Minibinder swaps against an acyl carrier protein from Acidobacteriota

Target sequence: MTPTQETIRQTLAPMALAPLPDDEEVSLFEAGVLDSFGLLEAIARLETAFGVKVPDADLVPRRFETLGKIERYFESRRSVAAG

Starting binder: SEEEKKRILRAMKFFALNFVEIVVEGPEVSPSKIARYEKELEEFIEYAARRGYKHVRELMDEIHKAILENAGKPEEELARIILERAEELWEEYQ

Co-folded model of the target and the binder:
């Protein structure tokens, strides 16, 4: 597990409505882990954890609906912010 | 508070883009996705009303109308139009 994925799981675990899936490609909505409110709060917490801002235009379910997508999104943002 | 206002507006934009996704997906969208959207949107609207943002229901109704009026456009263009519309409506409300 990458450090980024570990941070994501640690951030989401307190707010998860069901167990976080081991499979990073499972929909968090379909698995019942988060609802839309939960996802918005998760994104806010992840912005703080990673020190980046998610633009409003990126706030779509498809970018954040799986742990893998969340990891890829924040890794791309951290790379841009660092670079 | 100003922080709470920002959170409410951000939530309105999120739900707006969620509906854009549903409209773009079209007849292939699952009924459970629609039902989840409707349930969660109602919960958000009720939450916002309890916090003093009673017009959020009307604002979301206007946003939904705008999405449907522009439904034939490419998703990126539709999203851009709808985010701008949400800002306009929010500022009129303030």
């Amino acid at each position: 597990m990458t450090p980024t994925q570990e941070t994501i799981r640690q951030t989401l675990a307190p707010m998860a409505l069901a167990p976080l899936p081991d499979d990073e490609e499972v929909s968090l909505f379909e698995a019942g882990v988060l609802d839309s409110f939960g996802l918005l709060e998760a994104i806010a917490r992840l912005e703080t954890a990673f020190g980046v801002k998610v633009p409003d235009a990126d706030l779509v379910p498809r970018r954040f609906e799986t742990l893998g997508k969340i990891e890829r999104y924040f890794e791309s943002r951290r790379s841009v912010a660092a670079g | 508070s100003e922080e709470e206002k920002k959170r409410i507006l951000r939530a309105m934009k999120f739900f707006a883009l969620n509906f854009v996704e549903i409209v773009v997906e079209g007849p292939e969208v699952s009924p459970s996705k629609i039902a989840r959207y409707e349930k969660e949107l109602e919960e958000f609207i009720e939450y916002a009303a309890r916090r003093g943002y009673k017009h959020v229901r009307e604002l979301m109704d206007e946003i939904h109308k705008a999405i449907l009026e522009n439904a034939g456009k490419p998703e990126e263009e539709l999203a851009r139009i709808i985010l701008e519309r949400a800002e306009e409506l929010w500022e009129e409300y303030q």

All structures and binding effects here are model predictions, and experiments might show something different.

Mutant 1. F14L and L17K alter the binder's first helix. Phe14 rests against target Ser36, Leu39, Leu40, Leu59 and Pro61, and Leu17 against target Ala57 and Val60. The predicted effect on binding, judged against the starting design, is a reduction. Leu14 keeps the same neighbors, while Lys17 trades nonpolar packing for hydrogen bonds to the target backbone at Asp56 and Ala57. Both swaps shed hydrophobic surface, a plausible cost.

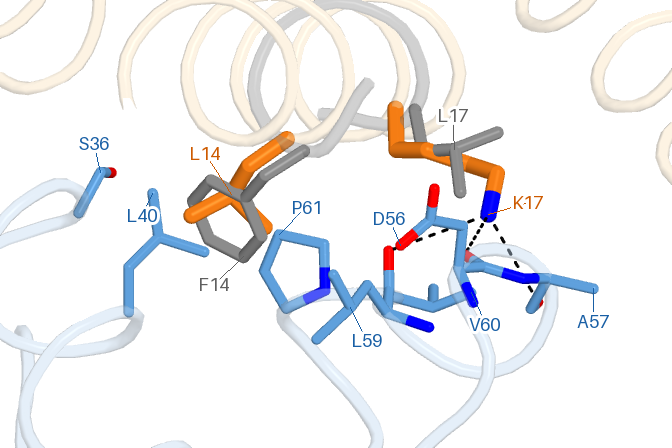
F14L and L17K near target Leu40, Ala57, Val60 and Pro61, with old side chains gray, new ones orange and target residues blue. Here and below, any dashes link polar atoms that lie close in one sampled model; the text follows the consensus of the predictions, so the two can differ.

Mutant 2. The swaps are R7K, F44L, A79Q and Y93S. Arg7 forms a salt bridge with target Glu41, Phe44 lies on target Phe37, and Ala79 and Tyr93 have no stable partner. If the binder takes these swaps, the complex is expected to form more readily, making this the incumbent. Lys7 drops the bridge, Leu44 still meets Phe37, Gln79 grazes target Val60 and Arg62, and Ser93 stays free. These contacts do not explain the gain.

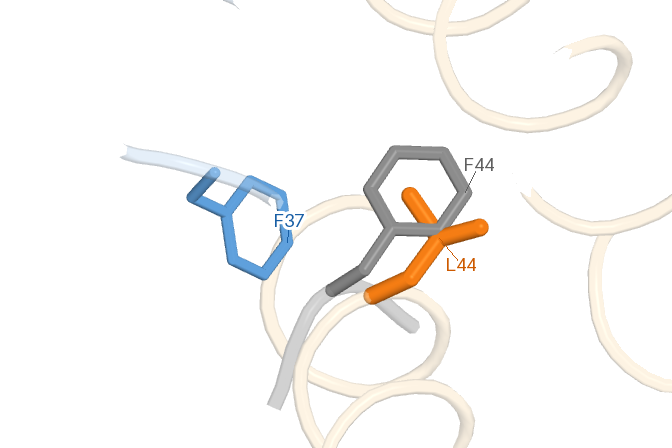
F44L beside target Phe37.

Mutant 3. K13F, E40N, L44F and L83I come together. Lys13 pairs with target Asp56, Glu40 hydrogen-bonds to target Ser36, Leu44 touches target Phe37, and Leu83 touches target Ala57. Predicted outcome: a large loss of affinity. Phe13 contacts target Asp56 and Leu59 without a salt bridge, and Asn40 meets Ser36 without hydrogen bonds. Phe44 stays on Phe37, and Ile83 only brushes Asp56. The missing polar bonds are likely culprits.

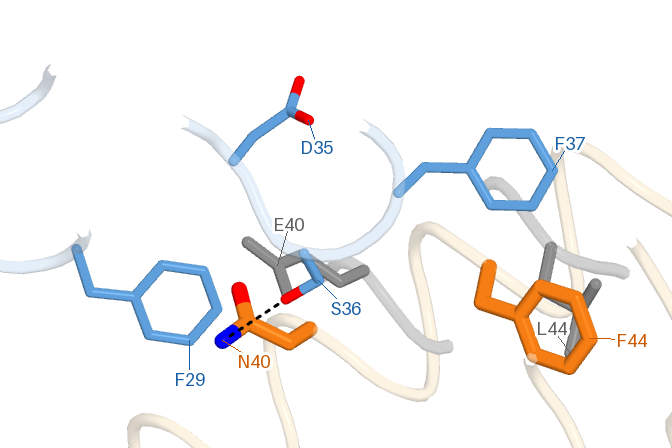
E40N and L44F near target Asp35, Ser36 and Phe37.

Mutant 4. N18K replaces a first-helix residue that leans on target Pro61. For this target the prediction is favorable, and the mutant becomes the incumbent. Lys18 also leans on Pro61, and binder Leu17 shifts there from target Val60. Lysine suits a helix better than asparagine, which may help, but no new bond accounts for the gain.

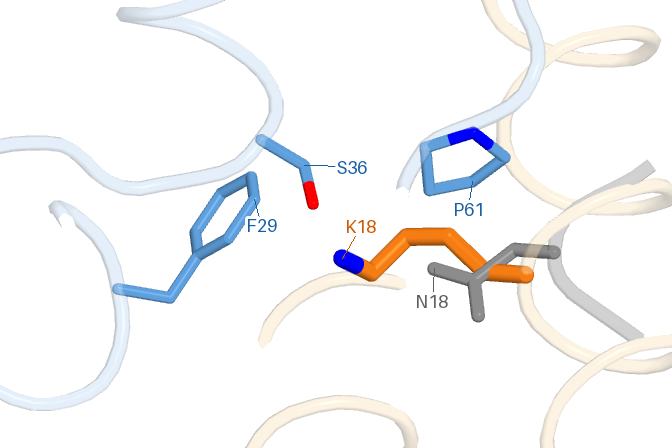
N18K with target Phe29, Ser36 and Pro61.

Mutant 5. The swaps are F14W, E21D, R36K and L44V. Phe14 occupies the patch around target Leu39 and Leu40, and Glu21 binds both the side chain and backbone of target Arg62. Arg36 skims target Phe29 and Glu30, and Leu44 meets target Phe37. With these swaps, predicted binding weakens sharply. Trp14 reaches target Ile43 and Phe64 but leaves Ser36 and Leu59. The shorter Asp21 keeps the salt bridge without the backbone bond, while Lys36 and Val44 stay near Phe29 and Phe37. No one swap can be blamed.

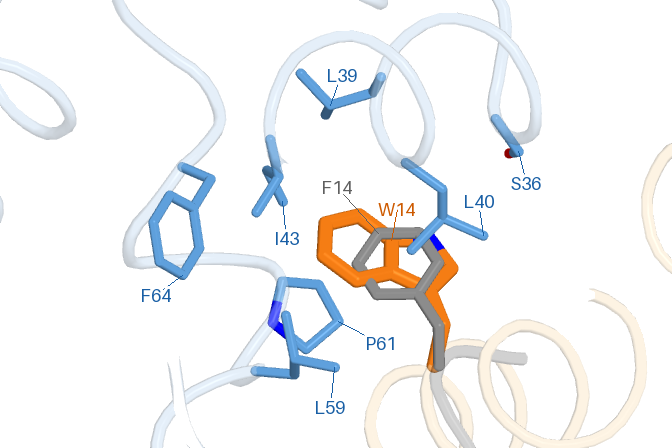
F14W among target Leu39, Leu40, Ile43, Pro61 and Phe64.

Mutant 6. K18R and L83T change Lys18, on target Pro61, and the fourth helix's Leu83, on target Ala57. Their computed effect on binding, relative to the incumbent, is a reduction. Arg18 adds a hydrogen bond to target Ser36, but Thr83 loses contact. The lost nonpolar packing, or arginine's bulk, may outweigh the new bond.

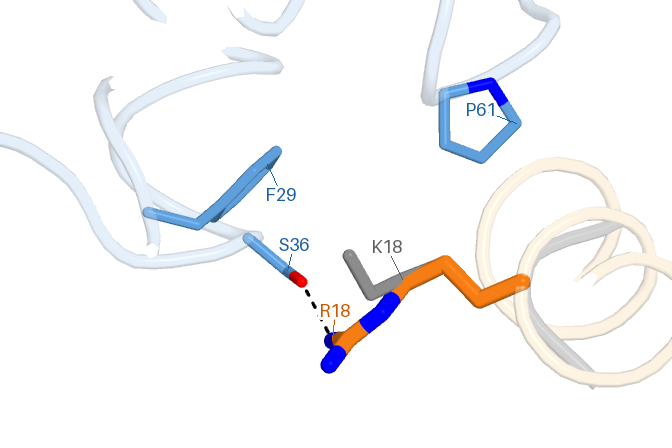
K18R near target Ser36 and Pro61.

Mutant 7. F14W and K18A change positions one helical turn apart, where Phe14 and Lys18 both touch target Pro61. With this pair the complex is expected to form more readily, and the mutant takes over as incumbent. Trp14 retains all of phenylalanine's partners, adds target Phe29 and Phe64, and hydrogen-bonds to target Ser36. Ala18 still touches Pro61. A small neighbor may let the larger ring settle, since Trp14 sits differently in mutant 5, which has Lys18 among other differences.

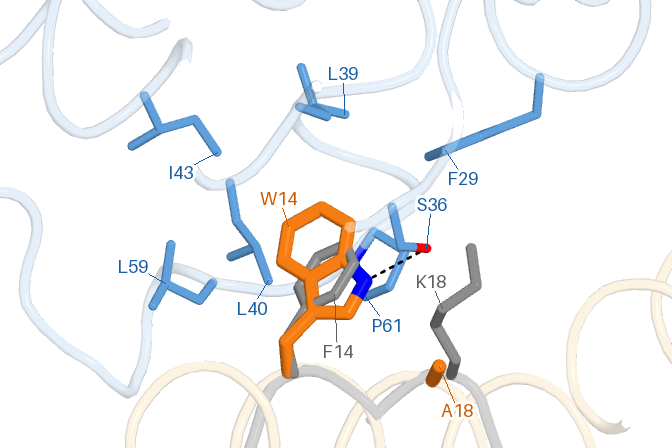
F14W and K18A with target Phe29, Ser36, Leu39, Leu40 and Pro61.

Mutant 8. The swaps are R10K, K13A, A18L and L83R. Arg10 bonds to target Glu47 and the backbone of target Val54, and Lys13 pairs with target Asp56. Ala18 touches target Pro61, and Leu83 target Asp56 and Ala57. Predicted outcome: a steep loss of affinity. Lys10 merely rests on target Leu40, and Ala13 reaches nothing. Leu18 keeps Pro61, Arg83 bonds to the Asp56 backbone, and binder Trp14 loses its hydrogen bond. Breaking the salt bridges to this acidic stretch probably matters.

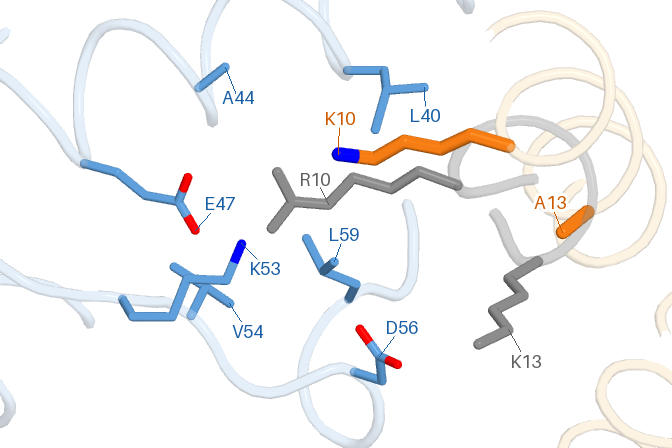
R10K and K13A near target Leu40, Glu47, Val54 and Asp56.

Mutant 9. R10A, L17P, E21K and E40Q replace residues that contact target Glu47, Val60, Arg62 and Ser36, respectively. The prediction for this set is strongly unfavorable. No reliable binding arrangement emerges, so new contacts cannot be read. Proline could disrupt the first helix, Lys21 could repel Arg62, and Ala10 cannot form a salt bridge.

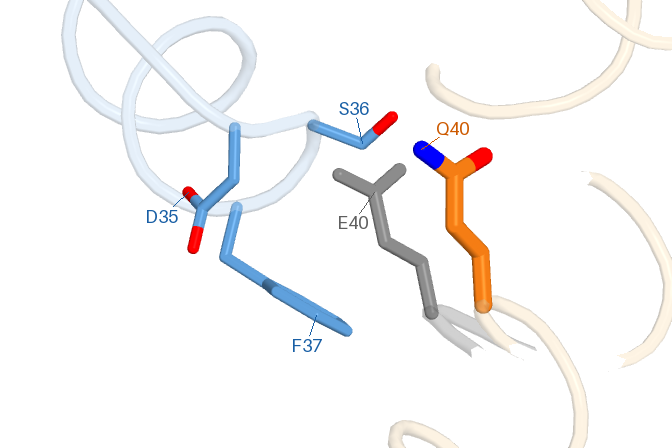
E40Q, overlaid on the incumbent's pose, near target Asp35, Ser36 and Phe37.

Mutant 10. A18K and S30K change Ala18, on target Pro61, and Ser30, a loop residue with no lasting target contact. With both swaps, modelled binding weakens. Lys18 stays on Pro61, Lys30 hardly reaches target Glu30, and binder Glu40 loses its bond to the target Ser36 backbone. Lysine at 18 may fit less well beside Trp14 than beside Phe14.

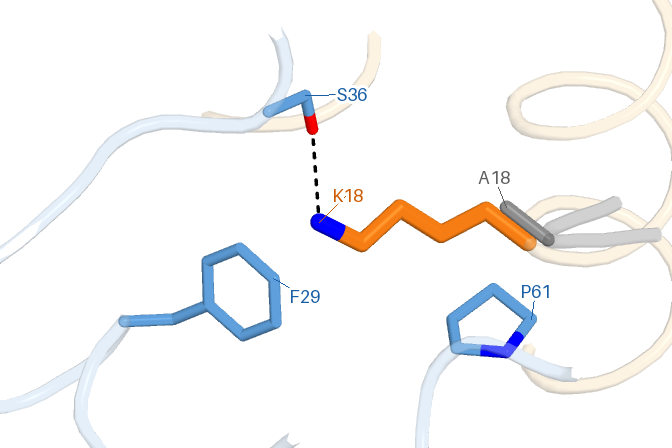
A18K with target Phe29, Ser36 and Pro61.

Mutant 11. The swaps are W14F, E21Q, E40D and L44F. Trp14 spans the target's hydrophobic patch, Glu21 bonds to the target Arg62 backbone, Glu40 to the side chain and backbone of target Ser36, and Leu44 meets target Phe37. The predicted effect on binding is a large reduction. Phe14 gives up target Phe29, Phe64 and the Ser36 hydrogen bond. Gln21 and Asp40 both lose their backbone bonds, while Phe44 keeps Phe37. These conservative swaps probably add up.

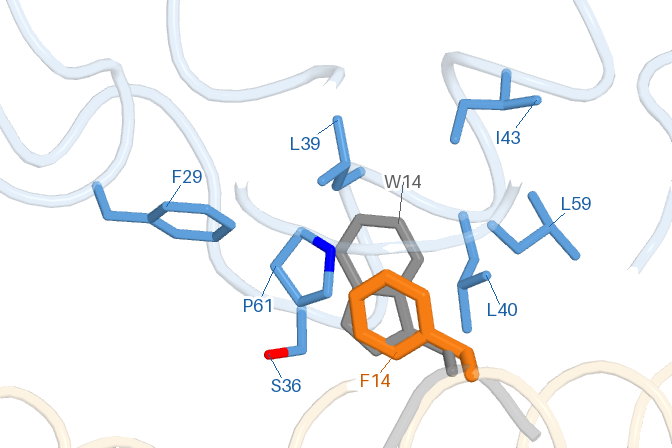
W14F among target Phe29, Ser36, Leu39, Leu40 and Pro61.

Mutant 12. W14F comes with E25D, K33A and Y47M. Of the old residues, only Trp14 holds the target steadily, across the patch that includes Phe29 and Phe64. If the binder takes these swaps, the complex is expected to form less readily. Phe14 again misses those rings and the bond to target Ser36. Asp25 gains a salt bridge to target Arg62, while Ala33 and Met47 make no contact. Losing tryptophan is the likeliest cost.

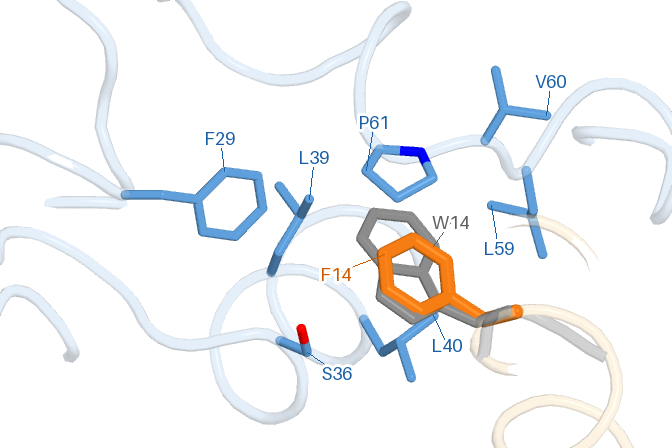
W14F with target Phe29, Ser36, Leu40, Leu59 and Pro61.

Mutant 13. The swaps are R10A, A18F, K33M and R36D. Arg10 engages target Glu47, Val54 and Leu59, Ala18 touches target Pro61, Lys33 is free, and Arg36 lies on target Phe29. Predicted outcome: a major loss of affinity. Phe18 keeps Pro61, but Ala10, Met33 and Asp36 hold nothing. Removing Arg10 is a likely cause, though bulk at 18 and an aspartate facing an acidic target may contribute.

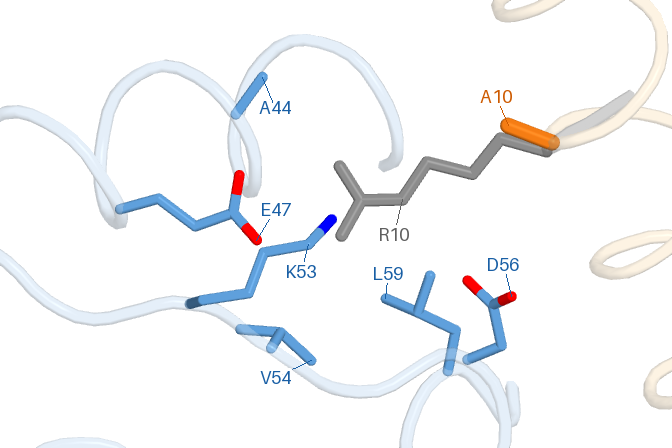
R10A near target Glu47, Val54, Asp56 and Leu59.

Mutant 14. A18K alone lengthens the binder side chain that touches target Pro61. For this target the prediction is unfavorable. Lys18 keeps that contact, binder Leu17 joins it, and binder Arg36 leaves target Phe29. This isolates a preference for alanine over lysine when Trp14 is present, possibly through crowding. The gain in mutant 4 came beside Phe14 and against asparagine.

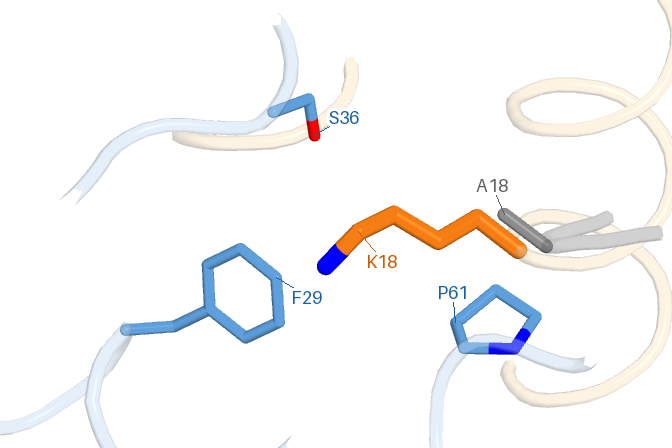
A18K beside target Phe29, Ser36 and Pro61.

Mutant 15. F15L joins A18K. Phe15 lies against target Ser36 and Phe37, and Ala18 against target Pro61. With this pair, predicted binding weakens greatly. Lys18 stays on Pro61, but Leu15 loses Phe37 and scarcely reaches Ser36, and binder Glu40 loses its backbone bond. The drop exceeds that for A18K alone, suggesting that the aromatic ring at 15 matters.

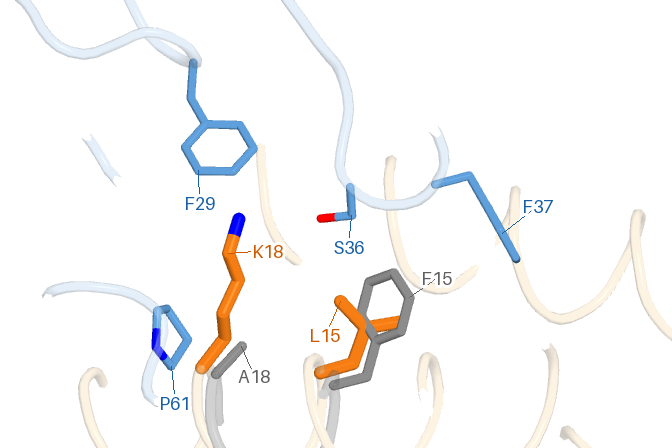
F15L and A18K near target Ser36, Phe37 and Pro61.

Mutant 16. E40V changes the second-helix glutamate that hydrogen-bonds to target Ser36, touches target Phe37 and sits near the like-charged target Asp35. The computed effect on binding, judged against the incumbent, is a large reduction. Val40 keeps only Phe37. The hydrogen bonds apparently outweigh any repulsion from Asp35, consistent with the setbacks in mutants carrying Asn40, Gln40 or Asp40.

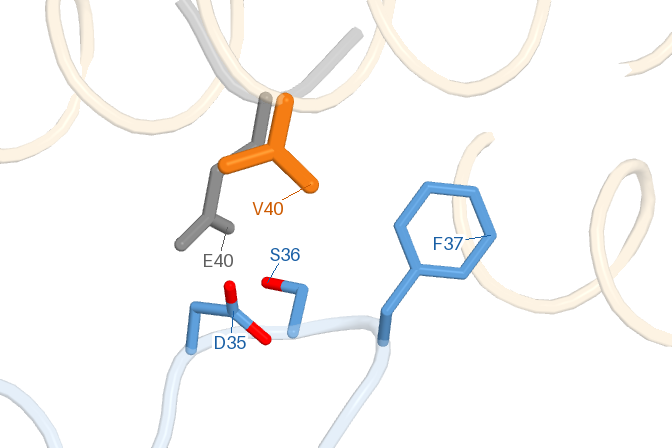
E40V near target Asp35, Ser36 and Phe37.

Mutant 7 is the best design, with a confidently modelled interface and predicted binding far better than the start. It carries R7K, F14W, N18A, F44L, A79Q and Y93S.

Final binder: SEEEKKKILRAMKWFALAFVEIVVEGPEVSPSKIARYEKELEELIEYAARRGYKHVRELMDEIHKAILENAGKPEEELQRIILERAEELWEESQ

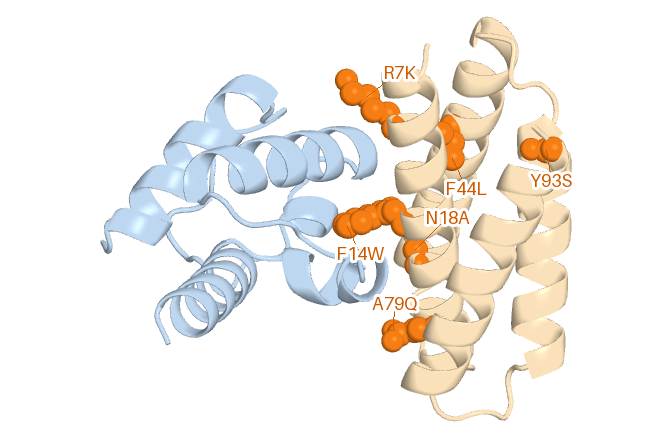
The final complex, with the target pale blue, the binder pale orange and side chains that differ from the start as orange spheres.

The predictions favor a large aromatic at binder position 14, over target Phe29, Leu39, Leu40, Leu59, Pro61 and Phe64. The best arrangement tried is tryptophan, hydrogen-bonded to target Ser36, with a small alanine beside it at 18. They also favor Phe15 against target Phe37, and Glu40 bonding to both the side chain and backbone of Ser36.

Evidence for the rest comes only from combined swaps. It favors binder Arg10 and Lys13 facing target Glu47 and Asp56, Glu21 reaching the target Arg62 backbone, and leucines at 17, 44 and 83 on target Val60, Phe37 and Ala57. The predictions argue against shrinking the aromatics at 14 and 15, adding bulk at 18 beside tryptophan, replacing Glu40 or the basic residues at 10 and 13, and putting proline in the first helix.